# A helical minibinder against a putative tRNA methyltransferase

The starting design, a 73-residue minibinder, lay with its third helix across the strands and neighboring helices of a putative tRNA (cytidine(34)-2'-O)-methyltransferase from Spirochaetota. All structures and binding outcomes described here were computed, and none was measured.

Target sequence, possibly one domain of the protein: MIIENNWLNIALYKPQIPQNTGNIGRTCVGLNIALHIIGKPAFFLDDKAVRRAGLDYWEYLKLIQYDSFEDFFKKNPDKNFYFFTKKGKHLVFDVSFHKSDFMIFGQETEGLPAWILEKYEDFTVQFPMSDQVRSFNLSNTVASASFEAYRQIFSKEPRCQKR

Starting binder sequence: MAVKDMTLDELVALLAEFSPNEEYAQMRERIRGELEEALAGSGDTDEIRSLYRRLYFAMLLEIDAAREEAARQ

In silico complex, binder last:
């Protein structure tokens, strides 16, 4: 199957767990998604810590790094940004995703900074989740969001288009 | 009123209180032109919503840049 290159952007704010970032990198390579890292991760992206997860595909990953959210927005000024958080204003299935959109995810333990979530409240997105867990694993959330965007953008059988 | 709760017209009025940032102003006007064309033509609802979101977010960034510049003075 041929998938268009770099049709979506995933951004991780200061990721903490190398295995999650490795799994997300695999998803990005498999779907031809660009991966963006905002701020300094808790581990080294370019050393053997990431490779210990058996990530032979890392060489195919389009990876861009930024010093901060300020640096990130300055370099990506005209985009649709979606900030994923537990109690986002919009359900993921109610958002219309378009090519070149950014899906932005926070740290495994702390999520996105409060100032981001407050300032960009209208751009926050959540998944449905029962109260039996505190959160989903970051890599699972990224994969689920990526495939929902893929379904919306590349579905060849709109119901009528299904609308 | 917090910036995040302002309409596009209210944001334009707020921006008028600052010295313009040329790069952000040019981007804002480009996106606004695209939105106006979509509204006047047969642009679908999804395209219009996407342009509105891009325009709104761009204006939030423009306000930040304007406030940052004013704080340096």
């Amino acid at each position: 199957m041929i998938i268009e290159n770099n049709w979506l952007n995933i951004a991780l704010y200061k990721p903490q767990i190398p295995q999650n970032t490795g799994n997300i990198g695999r998803t990005c390579v498999g779907l031809n998604i660009a991966l963006h890292i905002i701020g300094k991760p808790a581990f080294f992206l370019d050393d053997k810590a990431v490779r210990r997860a058996g990530l032979d595909y890392w060489e195919y990953l389009k990876l861009i790094q930024y010093d901060s959210f300020e640096d990130f927005f300055k370099k990506n000024p005209d985009k649709n940004f979606y900030f994923f958080t537990k109690k986002g204003k919009h359900l993921v299935f109610d958002v219309s995703f378009h090519k070149s959109d950014f899906m932005i995810f926070g740290q495994e333990t702390e999520g996105l900074p409060a100032w981001i979530l407050e300032k960009y409240e209208d751009f926050t997105v959540q998944f449905p989740m029962s109260d039996q867990v505190r959160s989903f694993n970051l890599s699972n959330t990224v994969a689920s969001a990526s495939f929902e965007a893929y379904r919306q953008i590349f579905s060849k059988e709109p119901r009528c288009q299904k609308r | 009123m917090a910036v995040k709760d302002m309409t596009l017209d209210e944001l334009v009025a707020l921006l008028a209180e600052f010295s313009p940032n040329e790069e952000y102003a040019q981007m804002r006007e480009r996106i606004r032109g695209e939105l106006e064309e979509a509204l006047a033509g047969s642009g679908d609802t999804d395209e219009i919503r996407s342009l509105y979101r891009r325009l709104y977010f761009a204006m939030l960034l423009e306000i930040d840049a304007a406030r940052e510049e004013a704080a340096r003075q």

Along that helix, binder R53, Y56, F57, L60 and L61 covered an aromatic patch formed by target F73, F81, Y82, F83, Y120 and F123. Binder R54, together with M27, R30 and I31 from the second helix, gathered around the target loop bearing D78. Each new design was made by swapping binder residues in the working design, the best so far, and was compared with it.

## 1. K4R and L61K

K4, in a binder loop, formed a salt bridge with target E121, while L61 rested against target F73. With arginine and lysine in their places, the design was predicted to bind much more weakly and was set aside. It could not be placed reliably on the target. K4R kept its charge, so the likelier cost was putting a charged lysine against an aromatic ring.

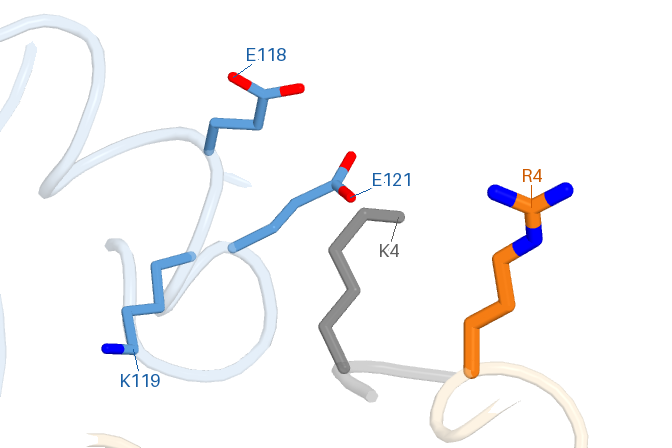
K4R overlaid on the earlier pose near target E118, K119 and E121, with the old side chain gray, the new one orange and target residues blue. Here and below, any dashes link polar atoms that lie close in one sampled model; the text follows the consensus of the predictions, so the two can differ.

## 2. S19P, S50N and L60M

Loop residue S19 had no lasting target contact. On the third helix, S50 hydrogen-bonded to target N80 and L60 touched target Y120. Together the swaps were predicted to be helpful, and this became the working design.

P19 stayed clear of the target. N50 kept the N80 bond and also bonded to and leaned on target H98, while M60 spanned target K119 and Y120. Binder D46 gained a hydrogen bond to H98, and R53 one to the target's F81 backbone. Longer side chains may have helped by reaching more surface, though no swap was tested alone.

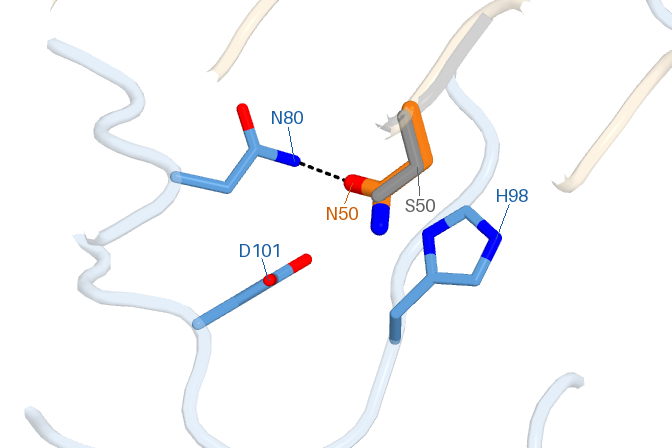
S50N beside target N80, H98 and D101.

## 3. D46S and F57K

D46 hydrogen-bonded to target S96 and H98, and F57 nestled among target F73, F81, F83, Y120 and F123. Predicted binding fell sharply, and neither swap was kept. The model found no dependable arrangement for the complex. Lysine was probably a poor occupant of the aromatic pocket, where its charge would lose access to water, and the shorter serine may have added to the loss.

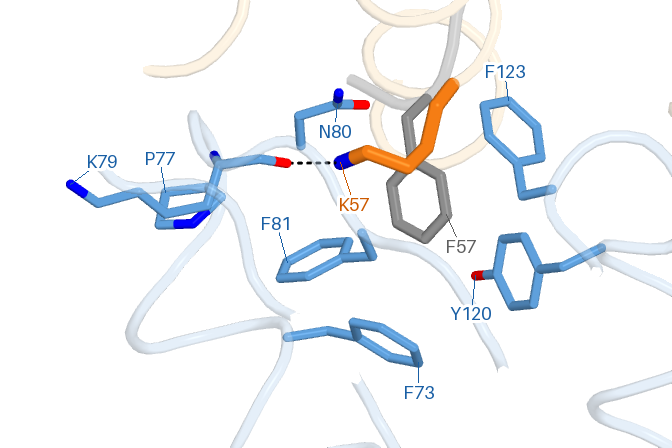
F57K among target F73, F81, Y120 and F123.

## 4. T45N and R53S

T45 made no persistent contact. R53 lay along target Y82 and F123 and hydrogen-bonded to N80, Y82 and the F81 backbone. The pair was predicted to be very harmful and was dropped.

N45 made no lasting contact either. S53 still reached N80 and F123, but lost Y82 and F81. Binder R54 and F57 made new contacts with N80, while F57 left target F73 and M60 left target Y120. Serine seemed too short to replace arginine, whose long stem can cover rings while its tip donates hydrogen bonds.

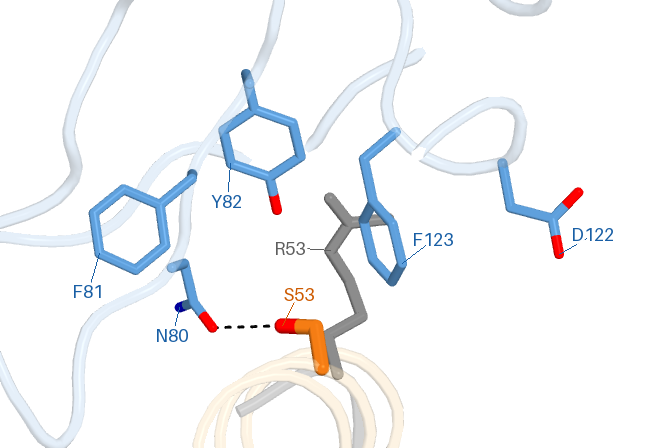
R53S near target N80, F81, Y82 and F123.

## 5. I31V, R53Y and F57Q

I31 touched target D78, R53 bonded to the target strand around F81, and F57 filled the aromatic pocket. This design was predicted to bind far more weakly and went no further. Its position on the target was uncertain. Tyrosine could hardly reproduce arginine's hydrogen bonding, and glutamine brought a polar amide to a greasy site, so either might explain the decline.

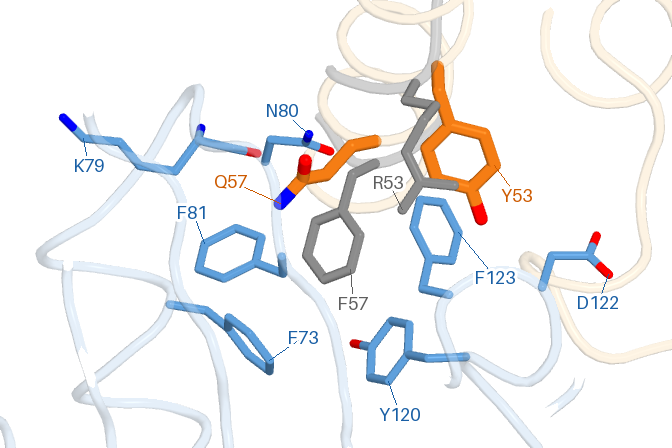
F57Q and R53Y overlaid on the earlier pose near target F73, N80, F81, Y120 and F123.

## 6. M27I and M60E

M27 sat against target P77 and D78, and M60 against target K119 and Y120. The prediction was for much weaker binding, so both methionines stayed. No trustworthy complex emerged. Isoleucine preserved nonpolar character, whereas glutamate put a charge beside the Y120 ring, making M60E the more plausible cause despite the nearby lysine.

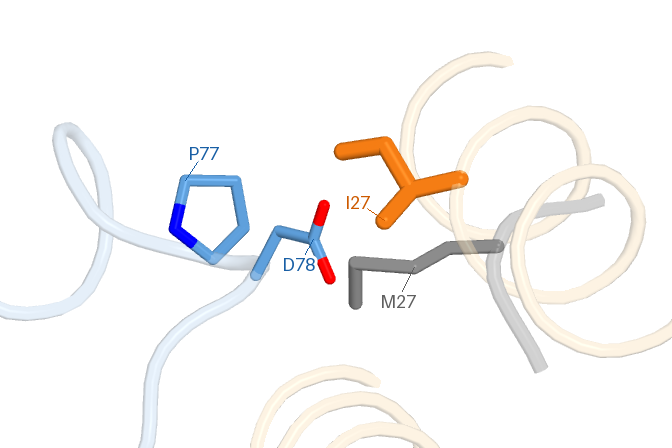
M27I beside target P77 and D78.

## 7. I31L and E37A

Both swaps lay in the second helix, where I31 contacted target D78 and E37 had no regular partner. The result was predicted to bind more tightly and became the working design.

L31 still touched D78, and A37 remained off the interface. Hydrogen bonds from binder N50 to target N80 and from R53 to target Y82 disappeared, so the contacts did not explain the gain. Leucine and alanine both favor helices and may have steadied the binder itself.

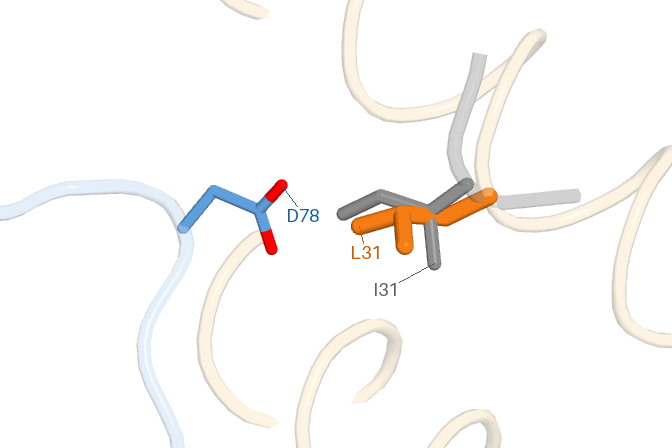
I31L next to target D78.

## 8. K4A, L31I and M59Q

K4 lay against target E118 and K119 and paired with E121. L31 touched target D78, while M59 had no consistent target contact. These swaps were predicted to be strongly harmful and were discarded. The binder had no well-defined placement. Isoleucine at 31 had been accommodated earlier, which pointed toward the removal of K4's charge and reach, or an effect of M59Q on the binder's fold.

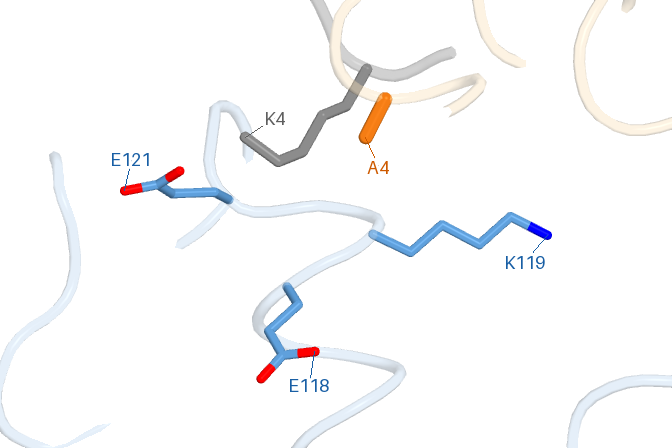
K4A near target E118, K119 and E121.

## 9. Y56Q and M60A

Y56 leaned on target F123, and M60 covered target K119 and Y120. Much weaker binding was predicted, leaving the working design unchanged. The modeled complex was unreliable. Alanine was probably too small to cover Y120, and the contribution of Y56Q could not be separated from that.

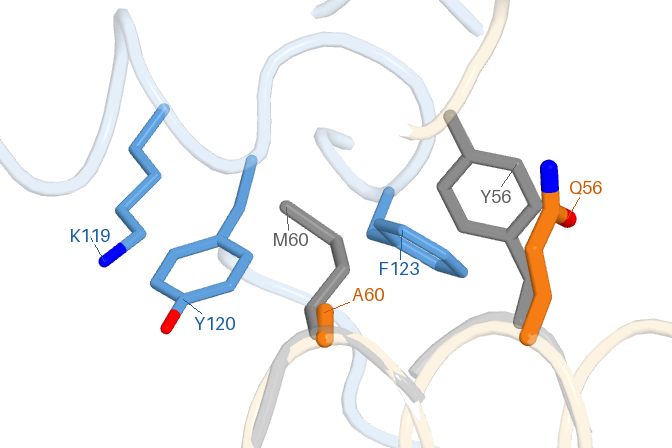
M60A and Y56Q near target K119, Y120 and F123.

## 10. R53L and R54Y

R53 bonded to target N80 and the F81 backbone while covering Y82 and F123. R54 touched target N80 and formed a salt bridge with D78. Replacing both was predicted to do considerable harm, and the arginines were retained. The variant lacked a credible docking position, plausibly because leucine cannot hydrogen-bond through its side chain and tyrosine offers D78 no positive charge.

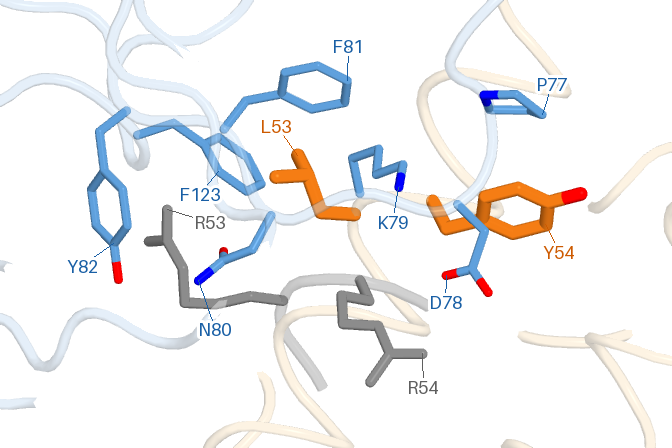
R53L and R54Y overlaid on the earlier pose near target D78, N80, F81, Y82 and F123.

## 11. R54V and F57I

R54 paired with target D78, one helical turn from F57 in its pocket. The design was predicted to bind much more weakly and was abandoned. How it would sit remained unresolved. Valine could not form the salt bridge, and isoleucine, although nonpolar, lacked phenylalanine's broad, flat ring. Both also branch close to the backbone, which helices tend to disfavor.

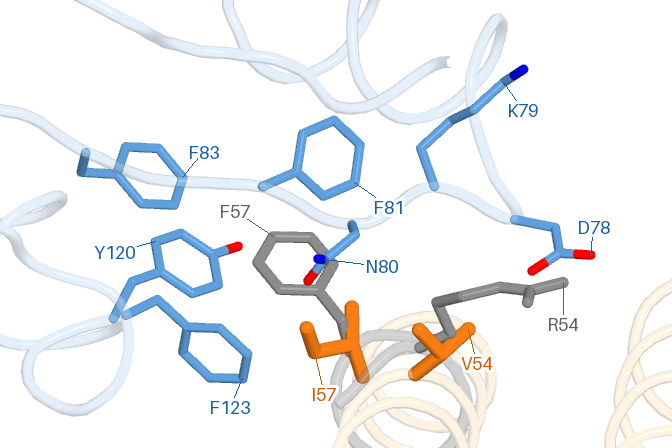
F57I and R54V overlaid on the earlier pose near target D78, F81, F83, Y120 and F123.

## 12. N50I and R53K

N50 touched and hydrogen-bonded to target H98, and R53 bonded to target N80 and F81. A large loss of binding was predicted, so neither swap advanced. The model could not settle on a complex. Isoleucine removed a polar group, and lysine kept the charge without arginine's flat, multiply bonding tip. Charge alone apparently could not sustain this stretch of the interface.

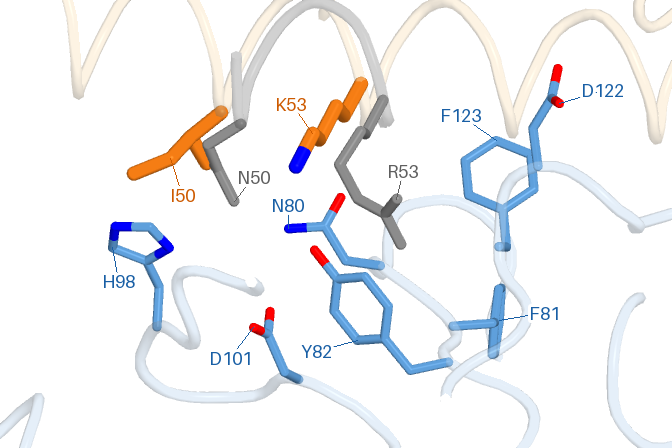
R53K and N50I near target N80, F81, Y82, H98 and F123.

## 13. R30K and F57A

R30 formed a salt bridge with target D78, while F57 lay among the target's aromatic rings. The combination was predicted to be severely harmful and was rejected. No convincing binding geometry was found. Lysine could in principle still pair with D78, so the pocket left empty by alanine was the likelier problem.

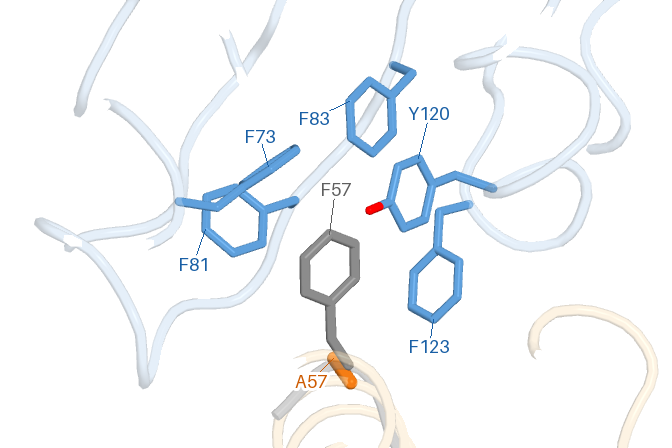
F57A overlaid on the earlier pose among target F73, F81, F83, Y120 and F123.

## 14. K4E and A58M

K4 paired with target E121 and touched E118 and K119, whereas A58, on the third helix, had no stable contact. This design was predicted to bind far more weakly and was not carried forward.

E4 touched only K119, and M58 reached target D78. Binder M27 lost D78, M60 lost K119, and N50 shifted its hydrogen bond from target H98 to N80, while R53 regained its bond to target Y82. The reversed charge was probably unwelcome near the target's glutamates, and the bulkier M58 may have crowded the loop.

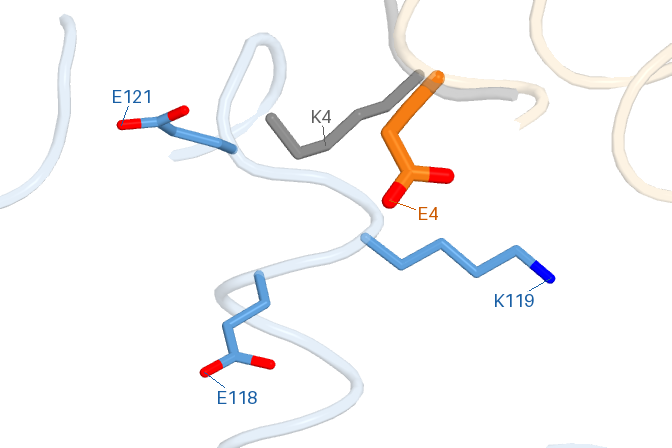
K4E near target E118, K119 and E121.

## 15. R54D and Y56I

R54 was salt-bridged to target D78, and Y56 rested on target F123. Predicted binding weakened greatly, and the working design stood. The variant's orientation was in doubt. Aspartate at 54 would turn attraction to D78 into repulsion, a likely explanation whatever Y56I contributed.

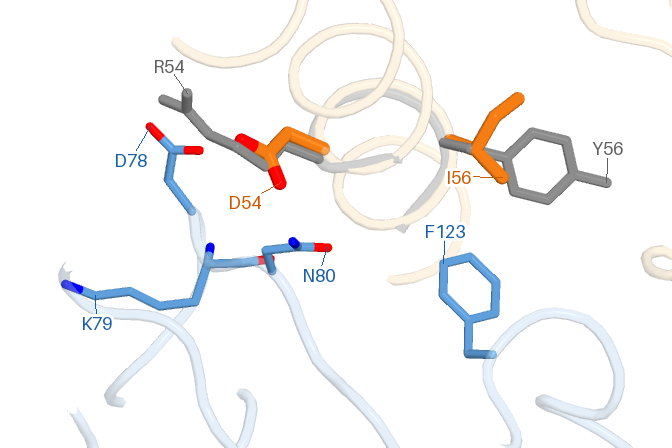
R54D and Y56I overlaid on the earlier pose near target D78, N80 and F123.

## 16. M27N, D46H and R54Q

M27 contacted target P77 and D78, D46 hydrogen-bonded at the edge of the site near target S96, and R54 paired with D78. The swaps were predicted to be highly harmful, and none was adopted. Again the binder could not be positioned with assurance. Asparagine offered P77 less nonpolar surface and glutamine offered D78 no charge, while histidine's effect remained unclear.

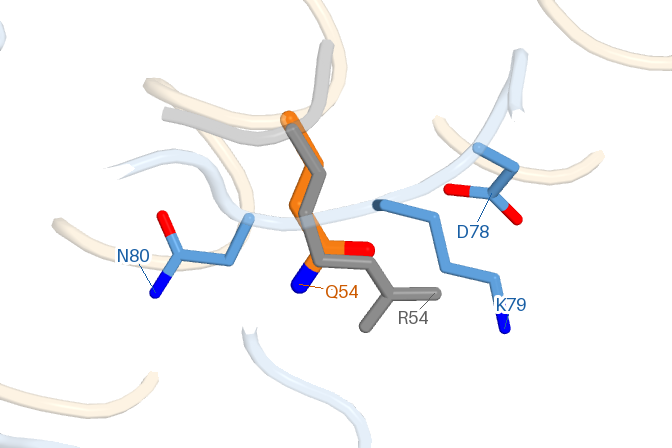
R54Q overlaid on the earlier pose near target D78, K79 and N80.

## 17. M27I and Y56K

M27 lay against target P77 and D78, and Y56 against target F123. Tighter binding was predicted, and this became the working design.

I27 kept both loop contacts. K56 exchanged the ring contact for a salt bridge with target D122, and binder N50 moved its hydrogen bond from target H98 to N80. The new charge pair was a plausible source of the gain, though it was not isolated. The acceptance of I27 here also strengthened the case against M60E in design 6.

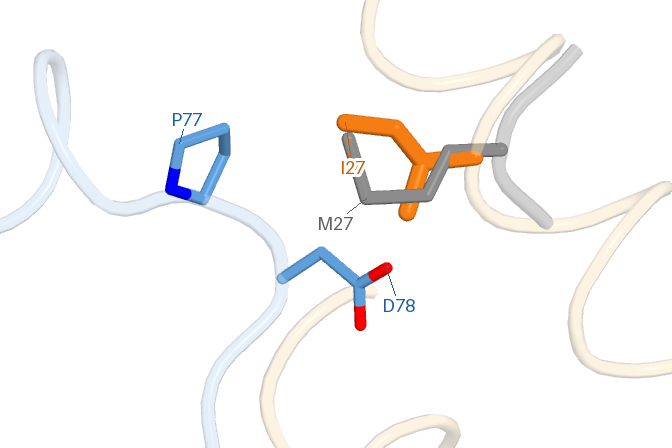
M27I beside target P77 and D78.

## 18. L31H, A58N and L61A

L31 only grazed target D78, and A58 just brushed target P77, while L61 pressed against target F73 and P77. The design was predicted to bind much more weakly and was set aside. It yielded no reliable complex. Alanine probably left F73 and P77 uncovered, and the polar replacements may have disturbed the fit between the binder's helices.

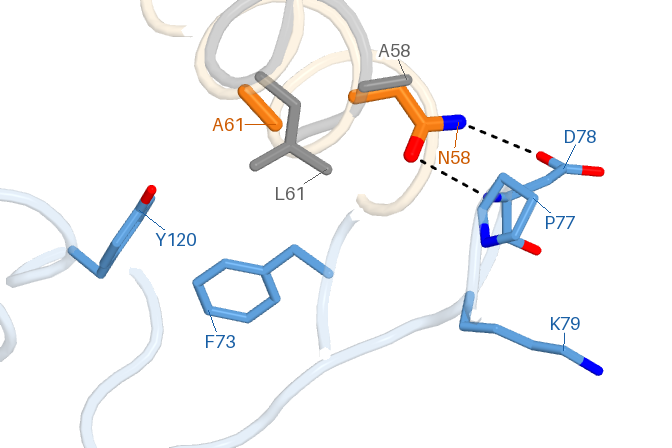
A58N and L61A near target F73, P77 and D78.

## What the predictions favor

Design 17 was the best overall, carrying S19P, M27I, I31L, E37A, S50N, Y56K and L60M. Its interface was modeled with confidence, and it was predicted to bind far more tightly than the starting design.

Final binder sequence: MAVKDMTLDELVALLAEFPPNEEYAQIRERLRGELEAALAGSGDTDEIRNLYRRLKFAMMLEIDAAREEAARQ

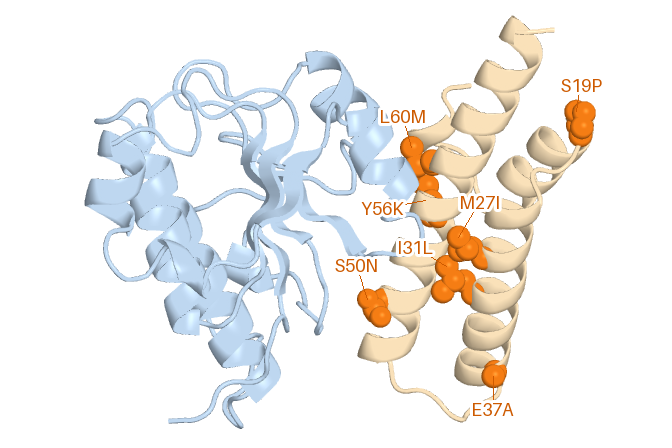
The final complex, with the target pale blue, the binder pale orange and side chains that differ from the start as orange spheres.

Because swaps always came in groups, the preferences of single positions are inferences. The predictions favor phenylalanine at binder position 57 in the target's aromatic pocket, flanked by sizable nonpolar residues: methionine at 60 over target Y120 and leucine at 61 over F73 and P77. They favor arginine at 53, bonding to the target strand at N80 and F81, and arginine at 54, paired with target D78. That loop was also met by binder R30 and by methionine or isoleucine at 27.

Around the rim, the predictions favor lysines at binder positions 4 and 56, facing target E121 and D122, and hydrogen-bonding residues at 46 and 50, near target S96, N80 and H98. They argue against shrinking or charging positions 57, 60 and 61, replacing the arginines at 53 and 54, or presenting acidic side chains to target D78 and E121.